Designing a minibinder against a Microbacterium DNA mismatch repair protein

A histidine sat near the end of a helix on our target, a DNA mismatch repair protein from Microbacterium, offering both a flat ring to lean against and nitrogens for hydrogen bonds. The same helix carried an arginine, a leucine and two acidic residues, and neighbouring strands and loops completed the site.

The target had this sequence: MNALITQPLEITVHHHEIIRGVGAGLWRVTDHRSFVLGNIQALPESLGVRYHAMRFHPPTATFRSVGAFWSPDEALLCLRHSR

The starting binder, 94 residues long, had this one: NNFNAAGLPGYKSFEDLSPEGKREAKKLAREYQALREKQHTVIVTMKDKKKKRKKLKKIKKKLEKLRIKVKKVGFGDLLLVINKAIEEIDAVLA

All the structures and effects on binding you will hear about were computed by a predictive model, and none was measured at the bench.

At the outset, binder F14, F75 and D77 surrounded that histidine, target H81, and D77 also formed a salt bridge with target R80. Along the binder's second helix, Y32 and R36 met target E74, while E37, H40 and V44 covered target R50, W70 and L47. Each mutant was made from the running best and compared with it.

The first mutant, R36Y in the binder's second helix, ranked worse than the starting design. The arginine had formed a salt bridge with target E74, whereas the tyrosine only rested against it, and binder Y32 lost its hydrogen bond to the same glutamate. A neutral ring was probably a poor substitute for a positive charge there.

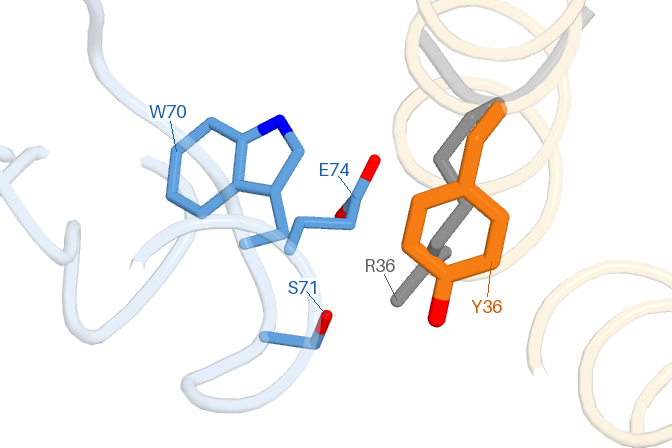
R36Y beside target W70, S71 and E74, with the old side chain in gray, the new one in orange and target residues in blue. Each close-up shows one of several predicted models, with close polar atoms joined by dashes; some don't hold up in repeat predictions, and the text doesn't count them.

With N2L, in the first helix, predicted binding was improved, and this mutant became the running best. Neither the asparagine nor the leucine kept a steady hold on the target, so the contacts did not explain the gain.

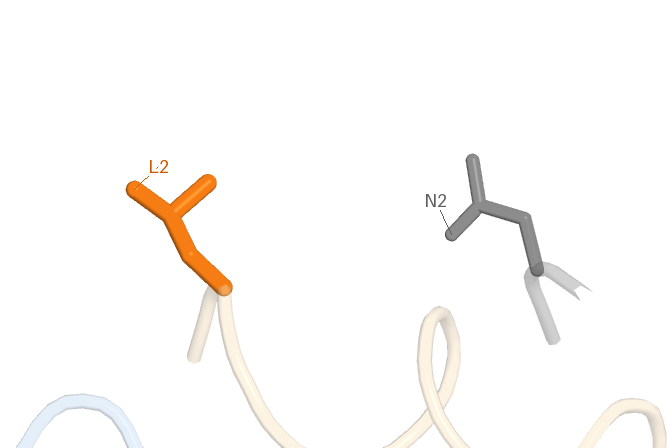
N2L, with the old binder laid onto the new pose and no target residue near enough to draw.

Next door, F3H ranked about the same and was not kept. The phenylalanine had lain against target H16 and H32, while the histidine only grazed H16. That packing apparently counted for little.

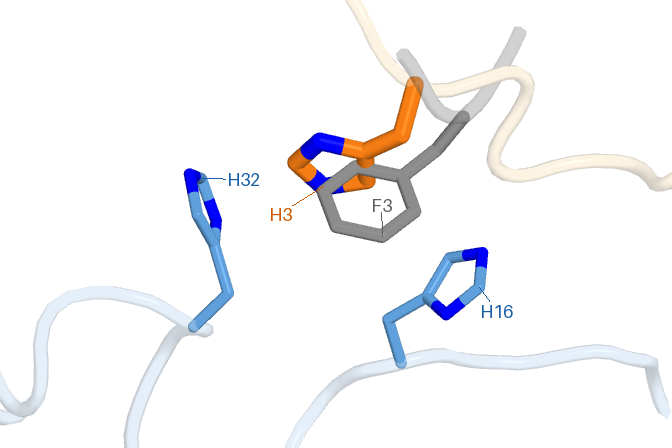
F3H with target H16 and H32.

A mutant combining Q33E in the second helix, F75I in a loop and V81L in the fourth helix was inferior by the score. Position 33 still just brushed target F69, and L81 reached target L77 as well as E74, but I75 gave up the phenylalanine's contact with target H81. Losing the ring was a plausible cause, although the three replacements could not be judged separately.

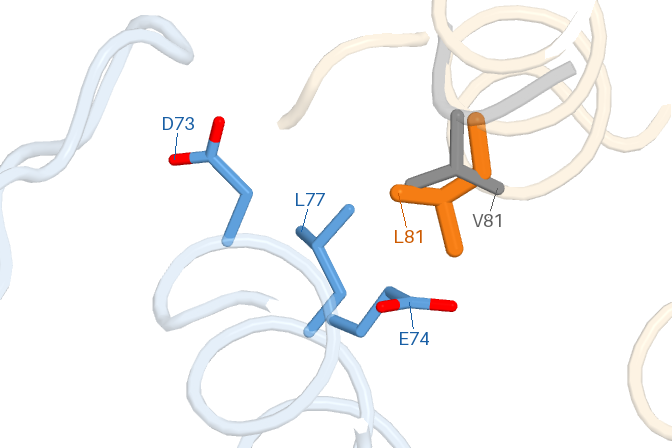
V81L with target D73, E74 and L77.

The predicted effect of F75Y, at that same loop position, was positive, and it joined the running best. Tyrosine preserved the packing against target H81 and added a hydrogen bond to it. The binder also shifted: its L2 met target H14, its F14 met target R80, and its K26 formed a hydrogen bond with the backbone of H81, while its D77 left target L77 and H81. The benefit may have come from the new hydroxyl, the new seating, or both.

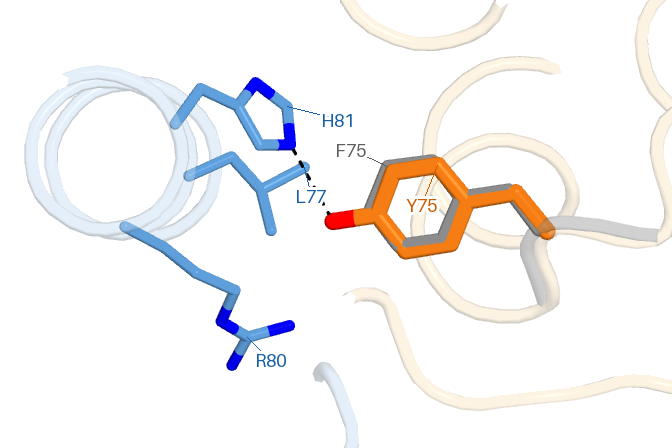
F75Y with target L77, R80 and H81, the old binder laid onto the new pose.

Y75E then reduced predicted binding. The glutamate still formed a hydrogen bond with target H81 but no longer lay against it. Binder L2, F14 and Q33 also lost their packing with target H14, R80 and E74, respectively. A hydrogen bond alone seemed unable to stand in for the ring.

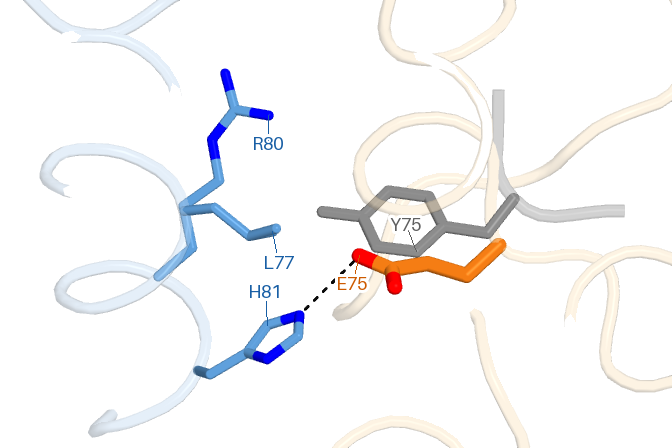
Y75E with target L77, R80 and H81.

D77I, in the fourth helix, ranked far worse. The aspartate had touched target V13 and H14, accepted a hydrogen bond from the H14 backbone and paired with target R80. Isoleucine, incapable of either polar interaction, settled against target L77, C78 and H81. The binder moved, and its F14 came away from R80 and H81. The carboxylate had probably helped fix the binder's position in a way that new hydrophobic contacts could not.

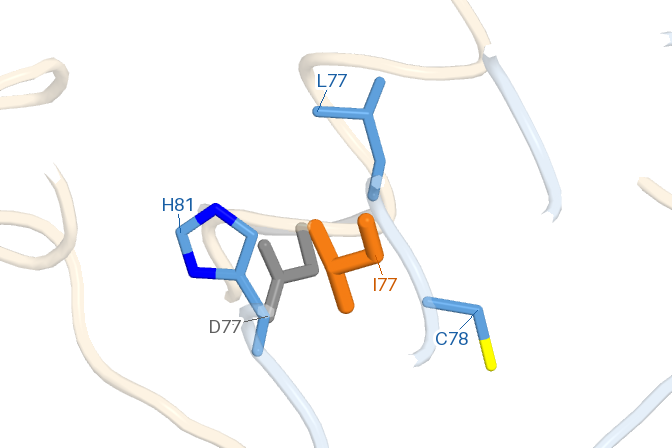
D77I with target L77, C78 and H81, the old binder laid onto the new pose.

Y32F and Q33N in the second helix came together with L80F in the fourth, and this mutant was superior by the score. All three were carried forward. F32 stayed against target E74 without the tyrosine's hydrogen bond, while N33 formed one to E74 and remained on target F69. Where L80 had only skimmed target V13 and H14, the larger F80 packed against T12 and V13. Binder V81 gained contact with target D73, and binder L2 and D77 let go of H14. Both the relocated hydrogen bond and the fuller packing could have helped, but no single replacement could claim the credit.

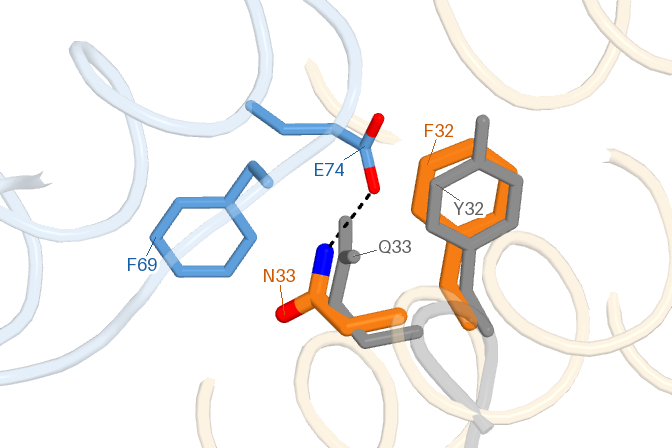
Q33N and Y32F with target F69 and E74.

Back in the loop, Y75D had a negative predicted effect. By now the tyrosine was hydrogen bonded to both target R80 and H81, besides leaning on H81, and aspartate retained only the bond to H81. Binder F14 lost R80 and binder K26 lost H81, although other contacts appeared, including a salt bridge from binder E15 to target R83. As with glutamate, an acid seemed to supply only part of what tyrosine offered.

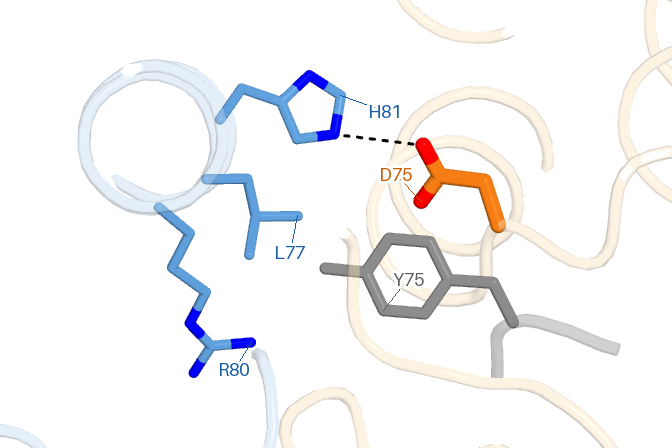
Y75D with target L77, R80 and H81.

Combining F14Q in a loop with D77T and K84R in the fourth helix greatly reduced predicted binding. The binder adopted a different pose. Q14 had no lasting contact where phenylalanine had covered target R80 and H81, and T77 traded target V13 and the R80 salt bridge for C78 and H81. R84 kept a salt bridge to target D73 and spread along that helix, but lost the hydrogen bond to target T12. Removing two partners of R80 at once was a likely source of the damage.

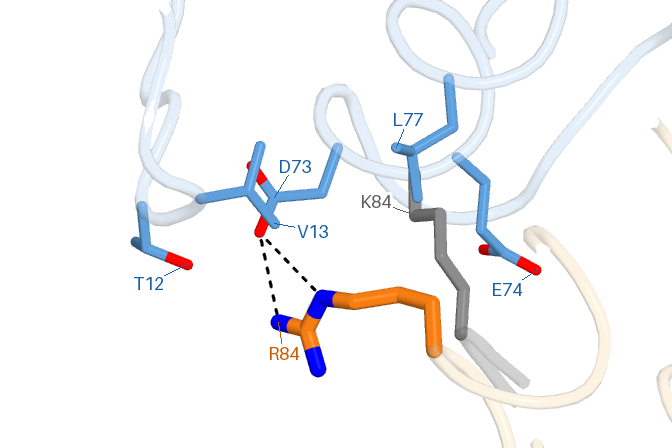
K84R with target T12, V13, D73, E74 and L77, the old binder laid onto the new pose.

The mutant carrying N33G and E37V in the second helix and D77N in the fourth was far inferior by the score. It could not be placed reliably on the target, so there were no new contacts to read. Previously, N33 had hydrogen bonded to target E74, E37 had paired with target R50 and bonded to W70, and D77 had paired with target R80. Neutralizing both acids may have been too much, and glycine can also loosen a helix.

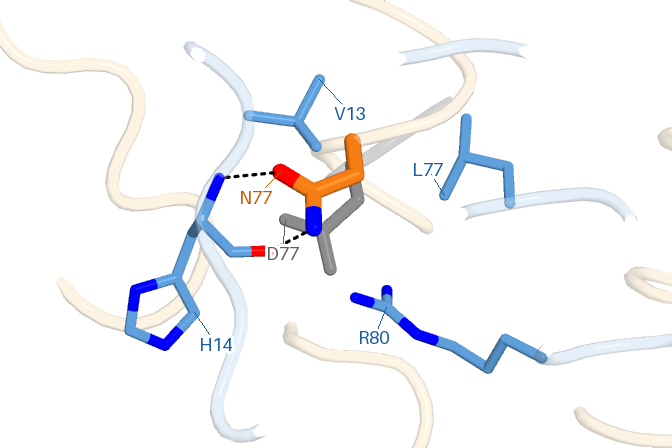
D77N with target V13, H14, L77 and R80.

A29I, in the second helix, ranked worse. The alanine had scarcely reached target H81, and the isoleucine made fuller contact. However, binder K26 lost its hold on H81 and binder F14 left target R80, even as contacts formed with target E74, L77 and R83. The extra bulk perhaps crowded the side chains already gathered around the histidine.

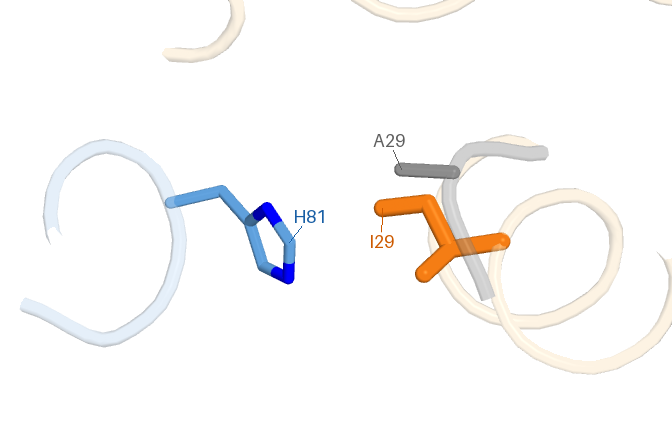
A29I with target H81.

K84R on its own left predicted binding essentially unchanged, and lysine stayed. The arginine kept the hydrogen bond to target T12 but lost the salt bridge to target D73, so that bridge appeared dispensable. This also suggested that the earlier mutant containing K84R had suffered mainly from F14Q, D77T or the combination.

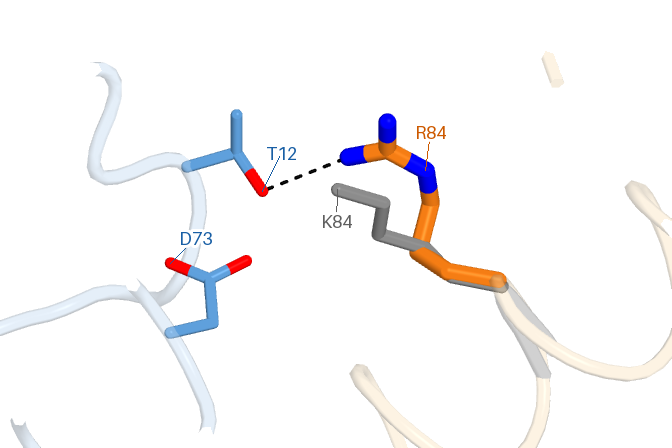
K84R with target T12 and D73.

Farther along the fourth helix, D90N had a neutral predicted effect and was set aside. Neither side chain engaged the target consistently, which fitted a position where charge mattered little.

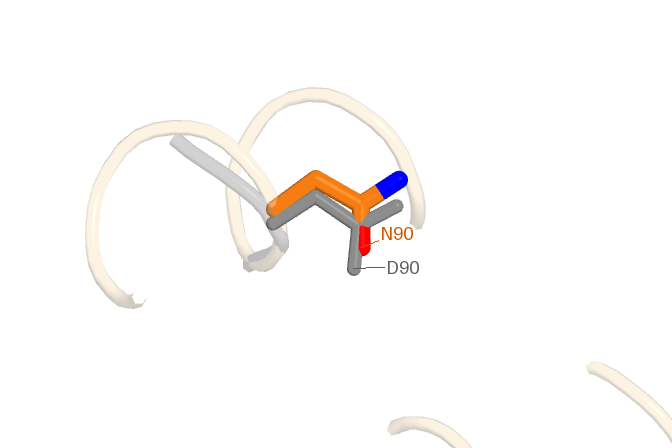
D90N, with no target residue near enough to draw.

The loop replacement F14E was inferior by the score. Phenylalanine had rested on target R80 and H81, but glutamate touched only H81 and formed no salt bridge with the arginine. Binder K26 also lost H81, and binder N33 lost target F69. A broad ring seemed to suit this spot better than a complementary charge.

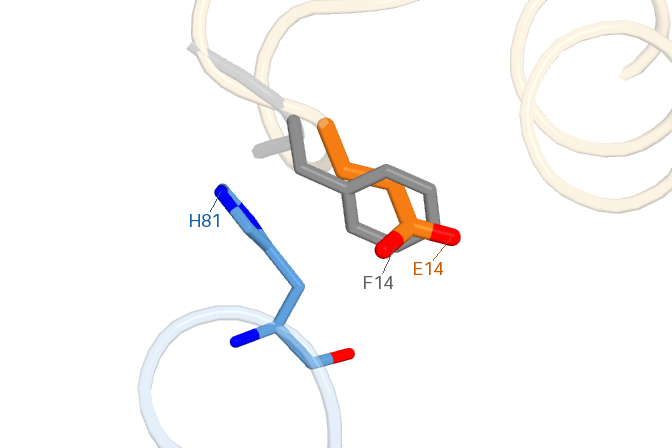
F14E with target H81, the old binder laid onto the new pose.

With N33E, in the second helix, predicted binding was reduced. Contact with target F69 survived and binder D77 picked up target L77, but the hydrogen bond to target E74 disappeared. An amide can donate that bond, whereas a charged glutamate cannot and would probably repel E74. The same clash may have contributed when Q33E was tried earlier.

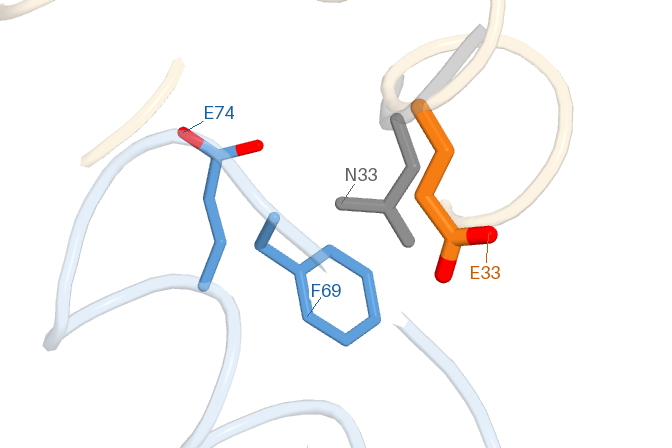
N33E with target F69 and E74.

The best design overall therefore carried N2L, Y32F, Q33N, F75Y and L80F. It ranked far better than the start, and its interface was predicted with confidence.

Its sequence was: NLFNAAGLPGYKSFEDLSPEGKREAKKLAREFNALREKQHTVIVTMKDKKKKRKKLKKIKKKLEKLRIKVKKVGYGDLLFVINKAIEEIDAVLA

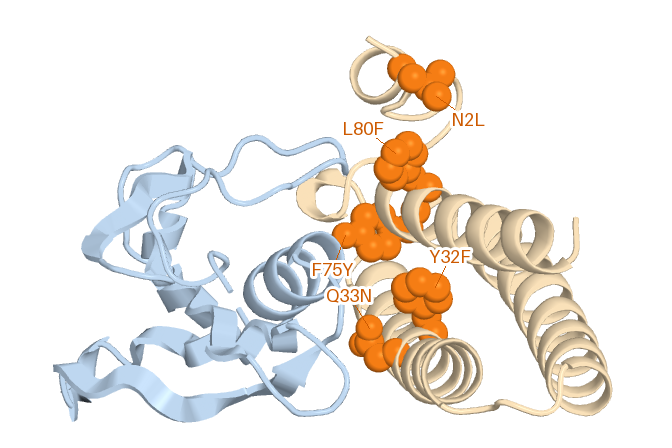
The whole final complex, with the target in pale blue, the binder in pale orange and the side chains that differ from the start as orange spheres.

So what did this target want from a binder? Around target R80 and H81, the predictions favored an aromatic ring at binder position 14, a tyrosine at 75 that could both pack and hydrogen bond, and an aspartate at 77 to pair with the arginine. They also favored a small residue at 29, with binder K26 reaching the histidine's backbone. Facing target E74, they preferred a positive charge at binder 36 and a neutral hydrogen bond donor at 33.

The rest of the modelled interface rested on less direct evidence. Binder E37, H40, V44 and T45 covered target R50, W70 and L47, while binder F32 met target E74 and binder F80 met target T12 and V13, but none of these was tested alone. Leucine was favored at binder position 2 for no visible reason, and 84 accepted either lysine or arginine. The predictions argued against acids at 14, 33 and 75, extra bulk at 29 and tyrosine at 36. Above all, they favored keeping D77, since every mutant that replaced it, alone or in company, ranked far worse.